Substitutions in a nanobody designed against 4-carboxymuconolactone decarboxylase

The target, 4-carboxymuconolactone decarboxylase from Bacteroidota: MKETFGEQIDEMRKNAPDDQKHIQDYLASNCFGDYYTRNGLDMKTRELLTYSMLISMGGTDSQVRGHIQGNLNVGNNRETLIGITTQLLPYIGYPRTLNALACLNEVLPEK

The starting nanobody, numbered sequentially along its chain: DVQLQASGGGSVQAGGSLRLSCVASQNISSFFAMGWYRQVPGSQRERVALINKEELFYAGSVEGRFTISRDNAKNSIYLQMNNLKPEDSAVYYCRAVSYNSYWGQGTQVTVSS

Folding the sequences together gives this model.
Amino acid sequence: MKETFGEQIDEMRKNAPDDQKHIQDYLASNCFGDYYTRNGLDMKTRELLTYSMLISMGGTDSQVRGHIQGNLNVGNNRETLIGITTQLLPYIGYPRTLNALACLNEVLPEK
Amino acid sequence: DVQLQASGGGSVQAGGSLRLSCVASQNISSFFAMGWYRQVPGSQRERVALINKEELFYAGSVEGRFTISRDNAKNSIYLQMNNLKPEDSAVYYCRAVSYNSYWGQGTQVTVSS
């Protein structure tokens, strides 16, 4: 894993207003510390799962872009992300699917 | 907020060359991707070239003629445009993508036959 996750977490905390830094601290310790370091799923699988949940929720474009980058960092590729997005289409519908594809194309377009 | 300043447009005859520059107001190494898009009146902006995690992407219509590059020390990306054609005439926009997406002001490229 590239050090960019740590740099992004640090930058997010640095830029947060003082009355929001506790949320960034929870994110760093709980989300990235506790969940991303558990045994049972490797980092590639965790990033695929996170992408899947974010595109399904809606209103998450910033986080979707960040986790497309996160998927690249751990070695997942466009073909896999397209496959996941396609698999979710019957469950999340066209607006969320097309939005996910738009975010994907901004960071990792087709060759 | 991120500011992107595009420059280097102009008029040139077919077969000529131009180099576009885009300077960002912050460290570009933190962006997930940067790229060049172009727009002719009445059409949507189309991606011309993009650079991310050291991979380069080009629209088929410009592949082999255009080269995108990045200089982290100068917080800049460039688009070298060679063998320009009249159909390359457009307003060219620089874009940076992070958690948010940012657009620069356009720079006009006009290629006459």

Nothing here was measured; every structure and every effect on binding is a prediction.

1. Predicted affinity after Ala33→Tyr and Leu56→Thr was greatly reduced, so the starting sequence remained the working design. Ala33 in CDR1 had grazed the target's Glu106 and Val107, and Leu56 in CDR2 its Lys111. The variant could not be placed reliably. Tyrosine may have been too large for the space, but the two substitutions could not be separated.

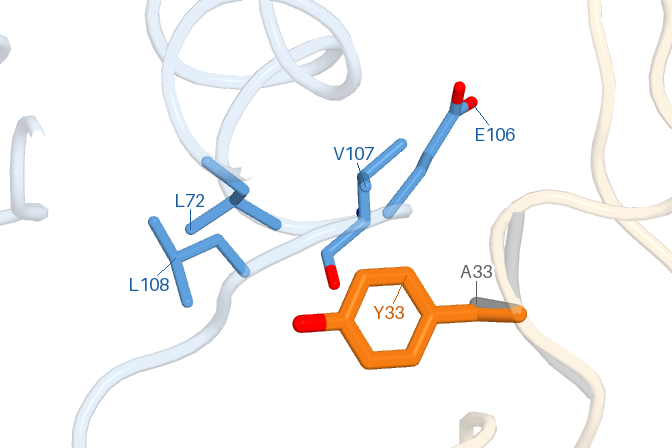
Ala33→Tyr overlaid on the earlier pose near Leu72 and Glu106 to Leu108, with the old side chain gray, the new one orange and target residues blue. Only one of the repeated predictions is pictured each time, with dashes for its possible hydrogen bonds; a bond that most other predictions lack is treated as absent in the text.

2. Phe32→Gln with Phe57→Tyr likely made a far looser binder than the working design, and both were dropped. Phe32 in CDR1 had rested on the target's Arg65, Gly66, Gln69 and Val107, and Phe57 in CDR2 on its loop residues Pro109, Glu110 and Lys111. No dependable pose emerged. Both substitutions added polarity at packing positions, and either could have been responsible.

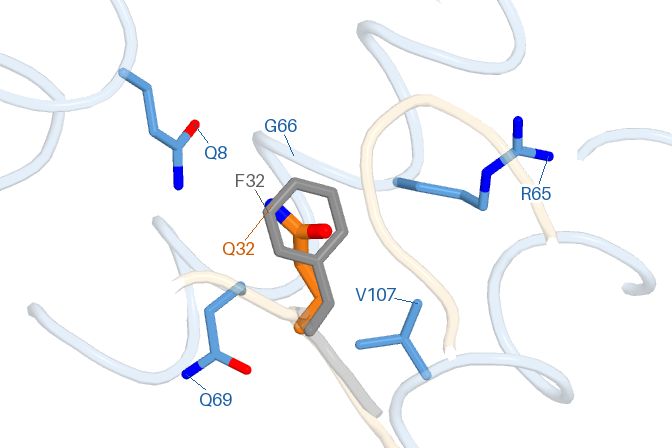
Phe32→Gln with the target's Gln8, Arg65, Gly66, Gln69 and Val107.

3. When Asn52→Lys and Lys53→Arg were tried in CDR2, modelled binding dropped sharply, and neither was kept. Asn52 had hydrogen-bonded to the backbone of the target's Val107, whereas Lys53 had no lasting contact. Disturbing that bond was a plausible cause, though the variant's position was too uncertain to tell.

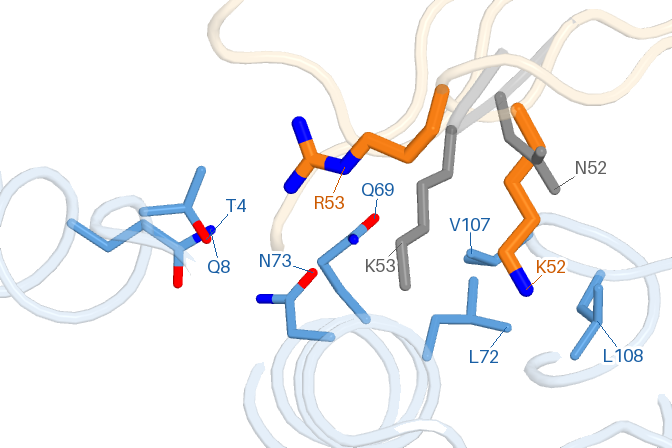
Asn52→Lys and Lys53→Arg overlaid on the earlier pose near the target's Gln69, Leu72, Val107 and Leu108.

4. By the model's reckoning, the Tyr99→Pro variant bound about as well as the working design, which stayed unchanged. Proline preserved this CDR3 residue's backbone hydrogen bonds to the target's Ser62 and Arg65 and its packing on Ser62. Contact with Gly66 went, and the binder's Arg95 came near the like-charged Arg65. The main chain seemed to matter more here than the tyrosine ring.

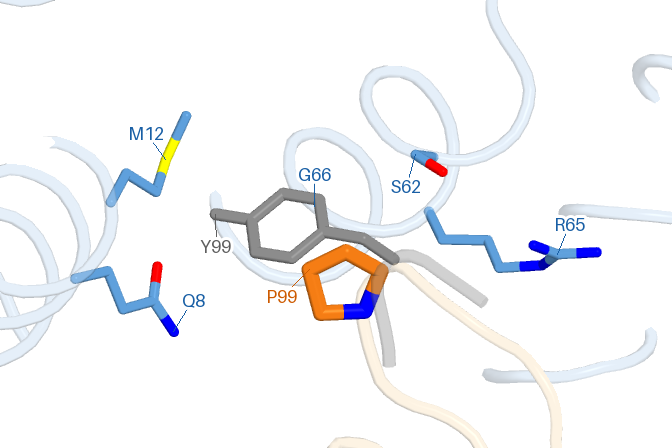
Tyr99→Pro with the target's Met12, Ser62, Arg65 and Gly66.

5. Following Leu56→Glu and Phe57→Trp, predicted binding was reduced, and the pair was discarded. Glu56 made no persistent contact. Trp57 stayed on the target's Pro109 and hydrogen-bonded to the Glu110 backbone, but no longer packed against Glu110 or Lys111. The binder's framework residue Arg47 also left Pro109. One new hydrogen bond apparently did not repay the lost packing.

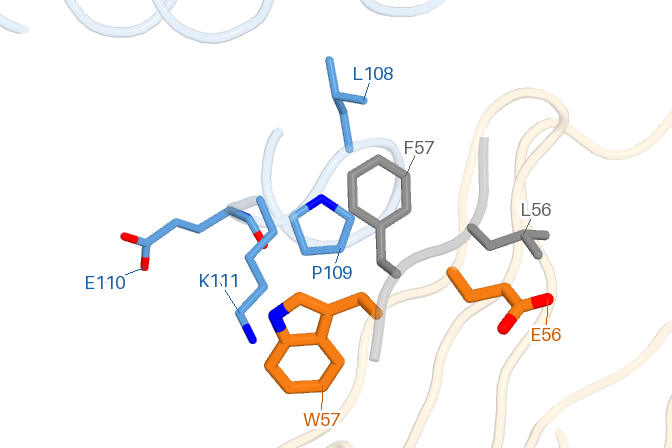
Leu56→Glu and Phe57→Trp beside the target's Leu108 to Lys111.

6. Computed affinity after Ala33→His fell steeply, so alanine stayed. Where alanine had only brushed the target, histidine packed on Val107 and hydrogen-bonded to the backbones of Glu106 and Val107. But the binder shifted. Although its Arg47 gained a bond to the Glu110 backbone, Asn52 lost its bond to Val107, Phe57 its packing on Pro109, and Arg95 its packing on Glu106. As with tyrosine, the likely problem was lack of room.

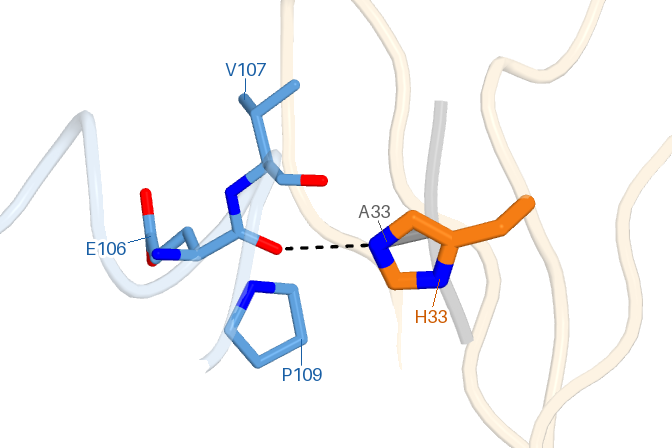
Ala33→His with the target's Glu106, Val107 and Pro109.

7. Ser101→Arg in CDR3 was expected to loosen binding and was not retained. Serine had made no stable contact. Arginine formed a salt bridge with the target's Glu106 and lay against its Arg65, whose backbone-bonding partners in the binder now included Ser98. Bringing two positive side chains together may have cost more than these contacts returned.

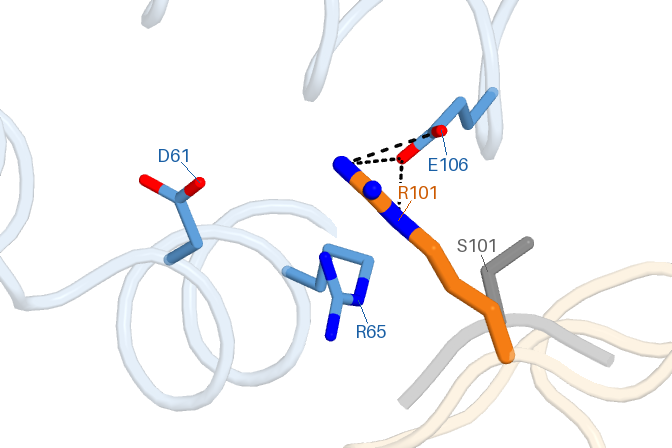
Ser101→Arg with the target's Asp61, Arg65 and Glu106.

8. With Val97→Tyr, binding dropped heavily in the model, and valine was kept. This CDR3 residue had packed on the target's Glu106, as had the binder's Arg95, which also formed a salt bridge with it. The variant found no convincing pose, perhaps because an aromatic ring could not fit where the compact valine sat.

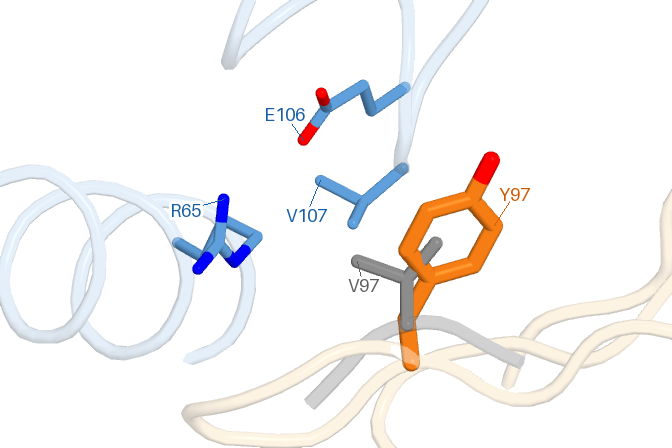
Val97→Tyr with the target's Arg65, Glu106 and Val107.

9. The model rated Ser30→Asn about as good a binder as the working design, and it was not adopted. Neither side chain at this CDR1 position engaged the target consistently, so exchanging one small polar group for another presumably changed little.

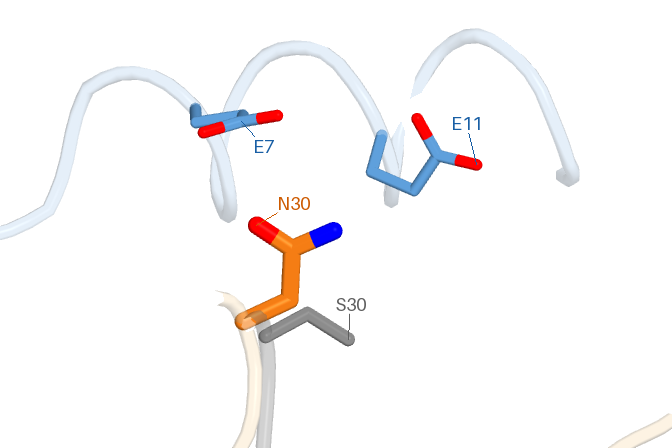
Ser30→Asn with the target's Glu7 and Glu11.

10. Following Phe32→Trp and Glu55→Asn, predicted binding was much weaker, and both were set aside. No trustworthy pose was obtained. Glu55 in CDR2 had lacked any regular contact, which made position 32 the likelier culprit, though this step did not isolate it. Tryptophan may have overfilled the phenylalanine's site on the target's Gly66 and Val107.

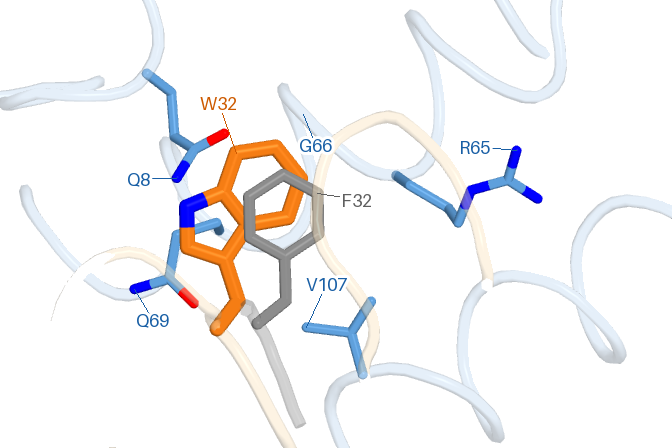
Phe32→Trp with the target's Gln8, Arg65, Gly66, Gln69 and Val107.

11. Predicted affinity after Phe57→Leu was reduced, so phenylalanine remained. Leucine still packed on the target's Pro109 and Lys111 but gave up Glu110. Together with the tryptophan variant, this suggested that hydrophobicity was not enough, and that the phenyl ring had the shape to lie along this loop.

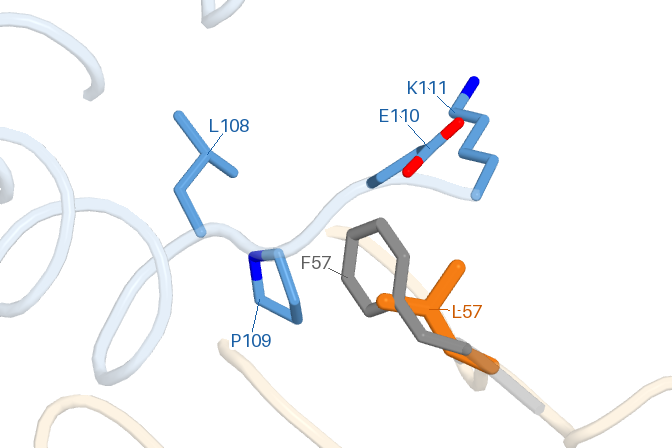
Phe57→Leu beside the target's Leu108 to Lys111.

12. Asn52→Tyr likely made a much looser binder and was rejected. The model could not settle on a pose. A rigid ring may have been unable to fit while preserving asparagine's hydrogen bond to the backbone of the target's Val107.

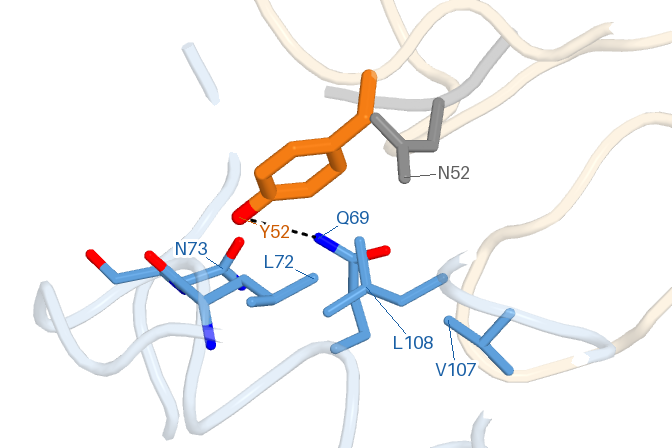
Asn52→Tyr with the target's Gln69, Leu72, Val107 and Leu108.

13. When Asn52→Arg was tried, modelled binding rose, and this variant became the working design. Arginine kept the bond to the target's Val107 backbone, added one to Gln69, and packed on Val107 and Leu108. The binder's Phe57 also reached Leu108, and its Asn100 hydrogen-bonded to Ser62. Unlike tyrosine, arginine has a flexible stem and a tip with several hydrogen-bond donors, which probably let it span both partners. Charge alone seemed an unlikely explanation, since lysine had fared badly in step 3, albeit alongside another substitution.

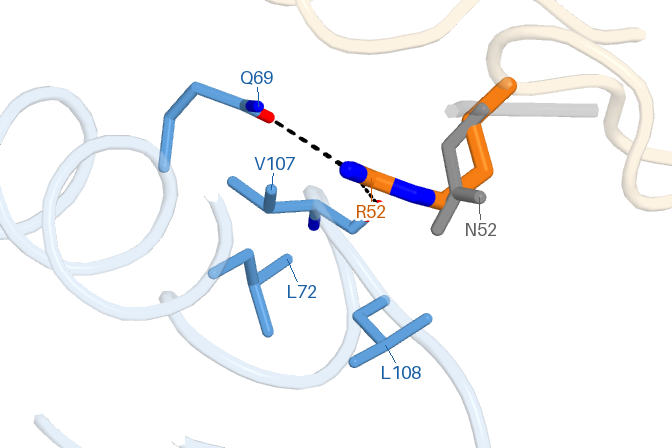
Asn52→Arg with the target's Gln69, Leu72, Val107 and Leu108.

14. By the model's reckoning, the Phe32→Asp variant was far weaker than the new working design, and it went no further. The binder took a different pose, in which Asp32 had none of the phenylalanine's packing and sat near the target's like-charged Glu106. This single substitution supported what steps 2 and 10 had suggested, that the site favored the phenyl ring.

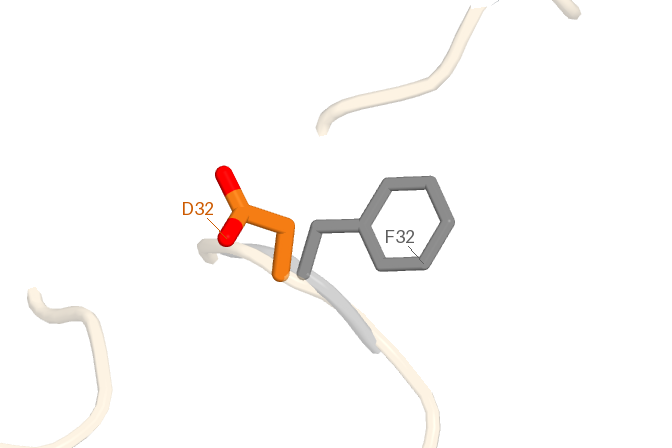
Phe32→Asp, with the old binder overlaid on the new pose and no target residue near enough to draw.

15. Following Tyr99→Glu, computed binding was greatly reduced, and the substitution was dropped. In the working design, Tyr99 had packed on the target's Met12, Ser62 and Gly66 while keeping its backbone bonds. The variant had no reliable placement. Since proline had been tolerated, introducing a charge was a likelier cause than removing the ring.

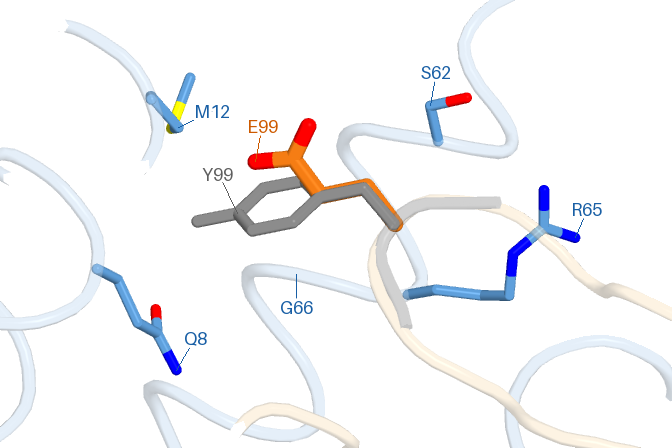
Tyr99→Glu overlaid on the earlier pose near the target's Met12, Ser62, Arg65 and Gly66.

16. Predicted affinity after Tyr99→Trp improved, and tryptophan joined Arg52 in the working design. The backbone bonds to the target's Ser62 and Arg65 survived. The side chain gave up packing on Met12 and Ser62 but covered Phe5, Gln8, Gln63, Gly66 and His67, and hydrogen-bonded to Gln8. The broader, uncharged indole probably filled this surface more fully.

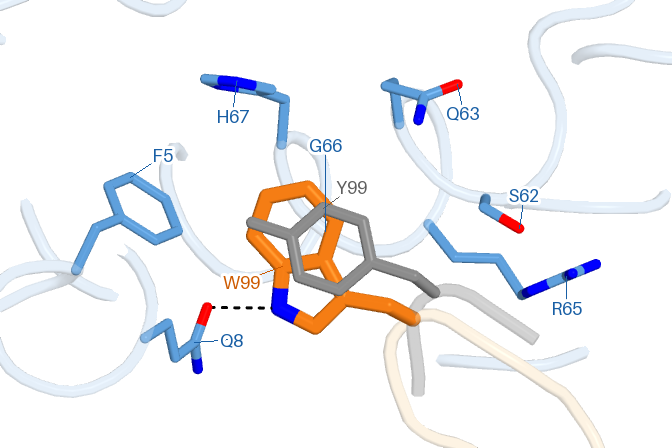
Tyr99→Trp with the target's Phe5, Gln8, Ser62, Gln63, Arg65, Gly66 and His67.

17. Asn100→Asp with Ser101→Thr likely made a tighter binder, and both CDR3 substitutions were carried forward. Asp100 kept the hydrogen bond to the target's Ser62, and Thr101 packed on Arg65, which serine had only skimmed. The binder's Val97 gained contact with Val107, while Trp99 stopped packing on Gln8. Threonine added contact without arginine's positive charge, and aspartate may have suited the neighborhood of Arg65, but neither was tested alone.

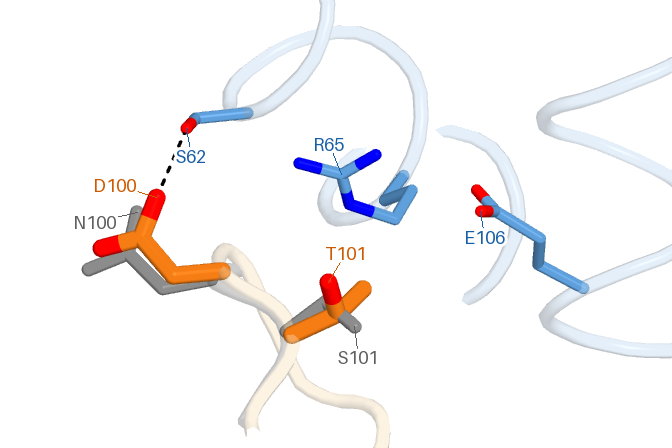
Asn100→Asp and Ser101→Thr with the target's Ser62, Arg65 and Glu106.

The best design combined Asn52→Arg, Tyr99→Trp, Asn100→Asp and Ser101→Thr. It had a confidently modelled interface and was predicted to bind far better than the starting nanobody.

Its sequence: DVQLQASGGGSVQAGGSLRLSCVASQNISSFFAMGWYRQVPGSQRERVALIRKEELFYAGSVEGRFTISRDNAKNSIYLQMNNLKPEDSAVYYCRAVSWDTYWGQGTQVTVSS

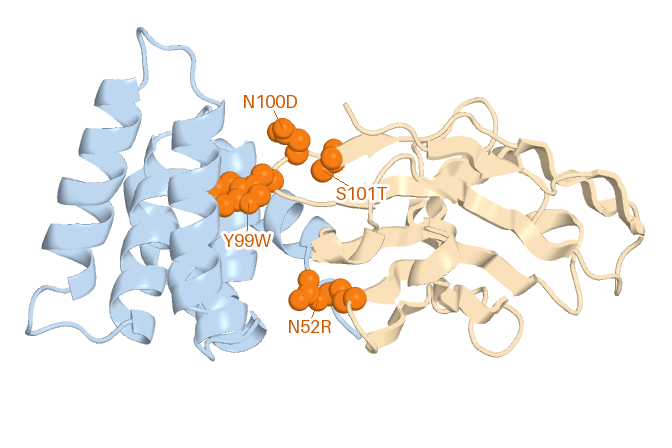
The final complex, with the target pale blue, the binder pale orange and side chains that differ from the start shown as orange spheres.

The predictions favored a binder that held two parts of the target, the helical surface from Ser62 to Gln69 and the stretch from Asn105 to Lys111. On the first, they favored tryptophan at binder position 99, with its backbone bonded to Ser62 and Arg65, followed by the pair Asp100 and Thr101. Phenylalanine at 32 and a long hydrogen-bond donor, arginine, at 52 each linked the two parts through Gln69 and Val107. On the second, phenylalanine at 57 lay along the loop and a compact valine at 97 sat on Glu106 and Val107. The binder's Arg95 paired with Glu106, its Arg47 bonded to the Asn105 backbone, and Arg47 and Leu50 packed on Pro109, though these three positions were never varied.

The predictions disfavored bulk at binder positions 33 and 97, tyrosine at 52, negative charge at 32 or 99, positive charge at 101 beside the target's Arg65, and replacing either interface phenylalanine. New contacts tended to help when they preserved the existing ones and brought no like charges together.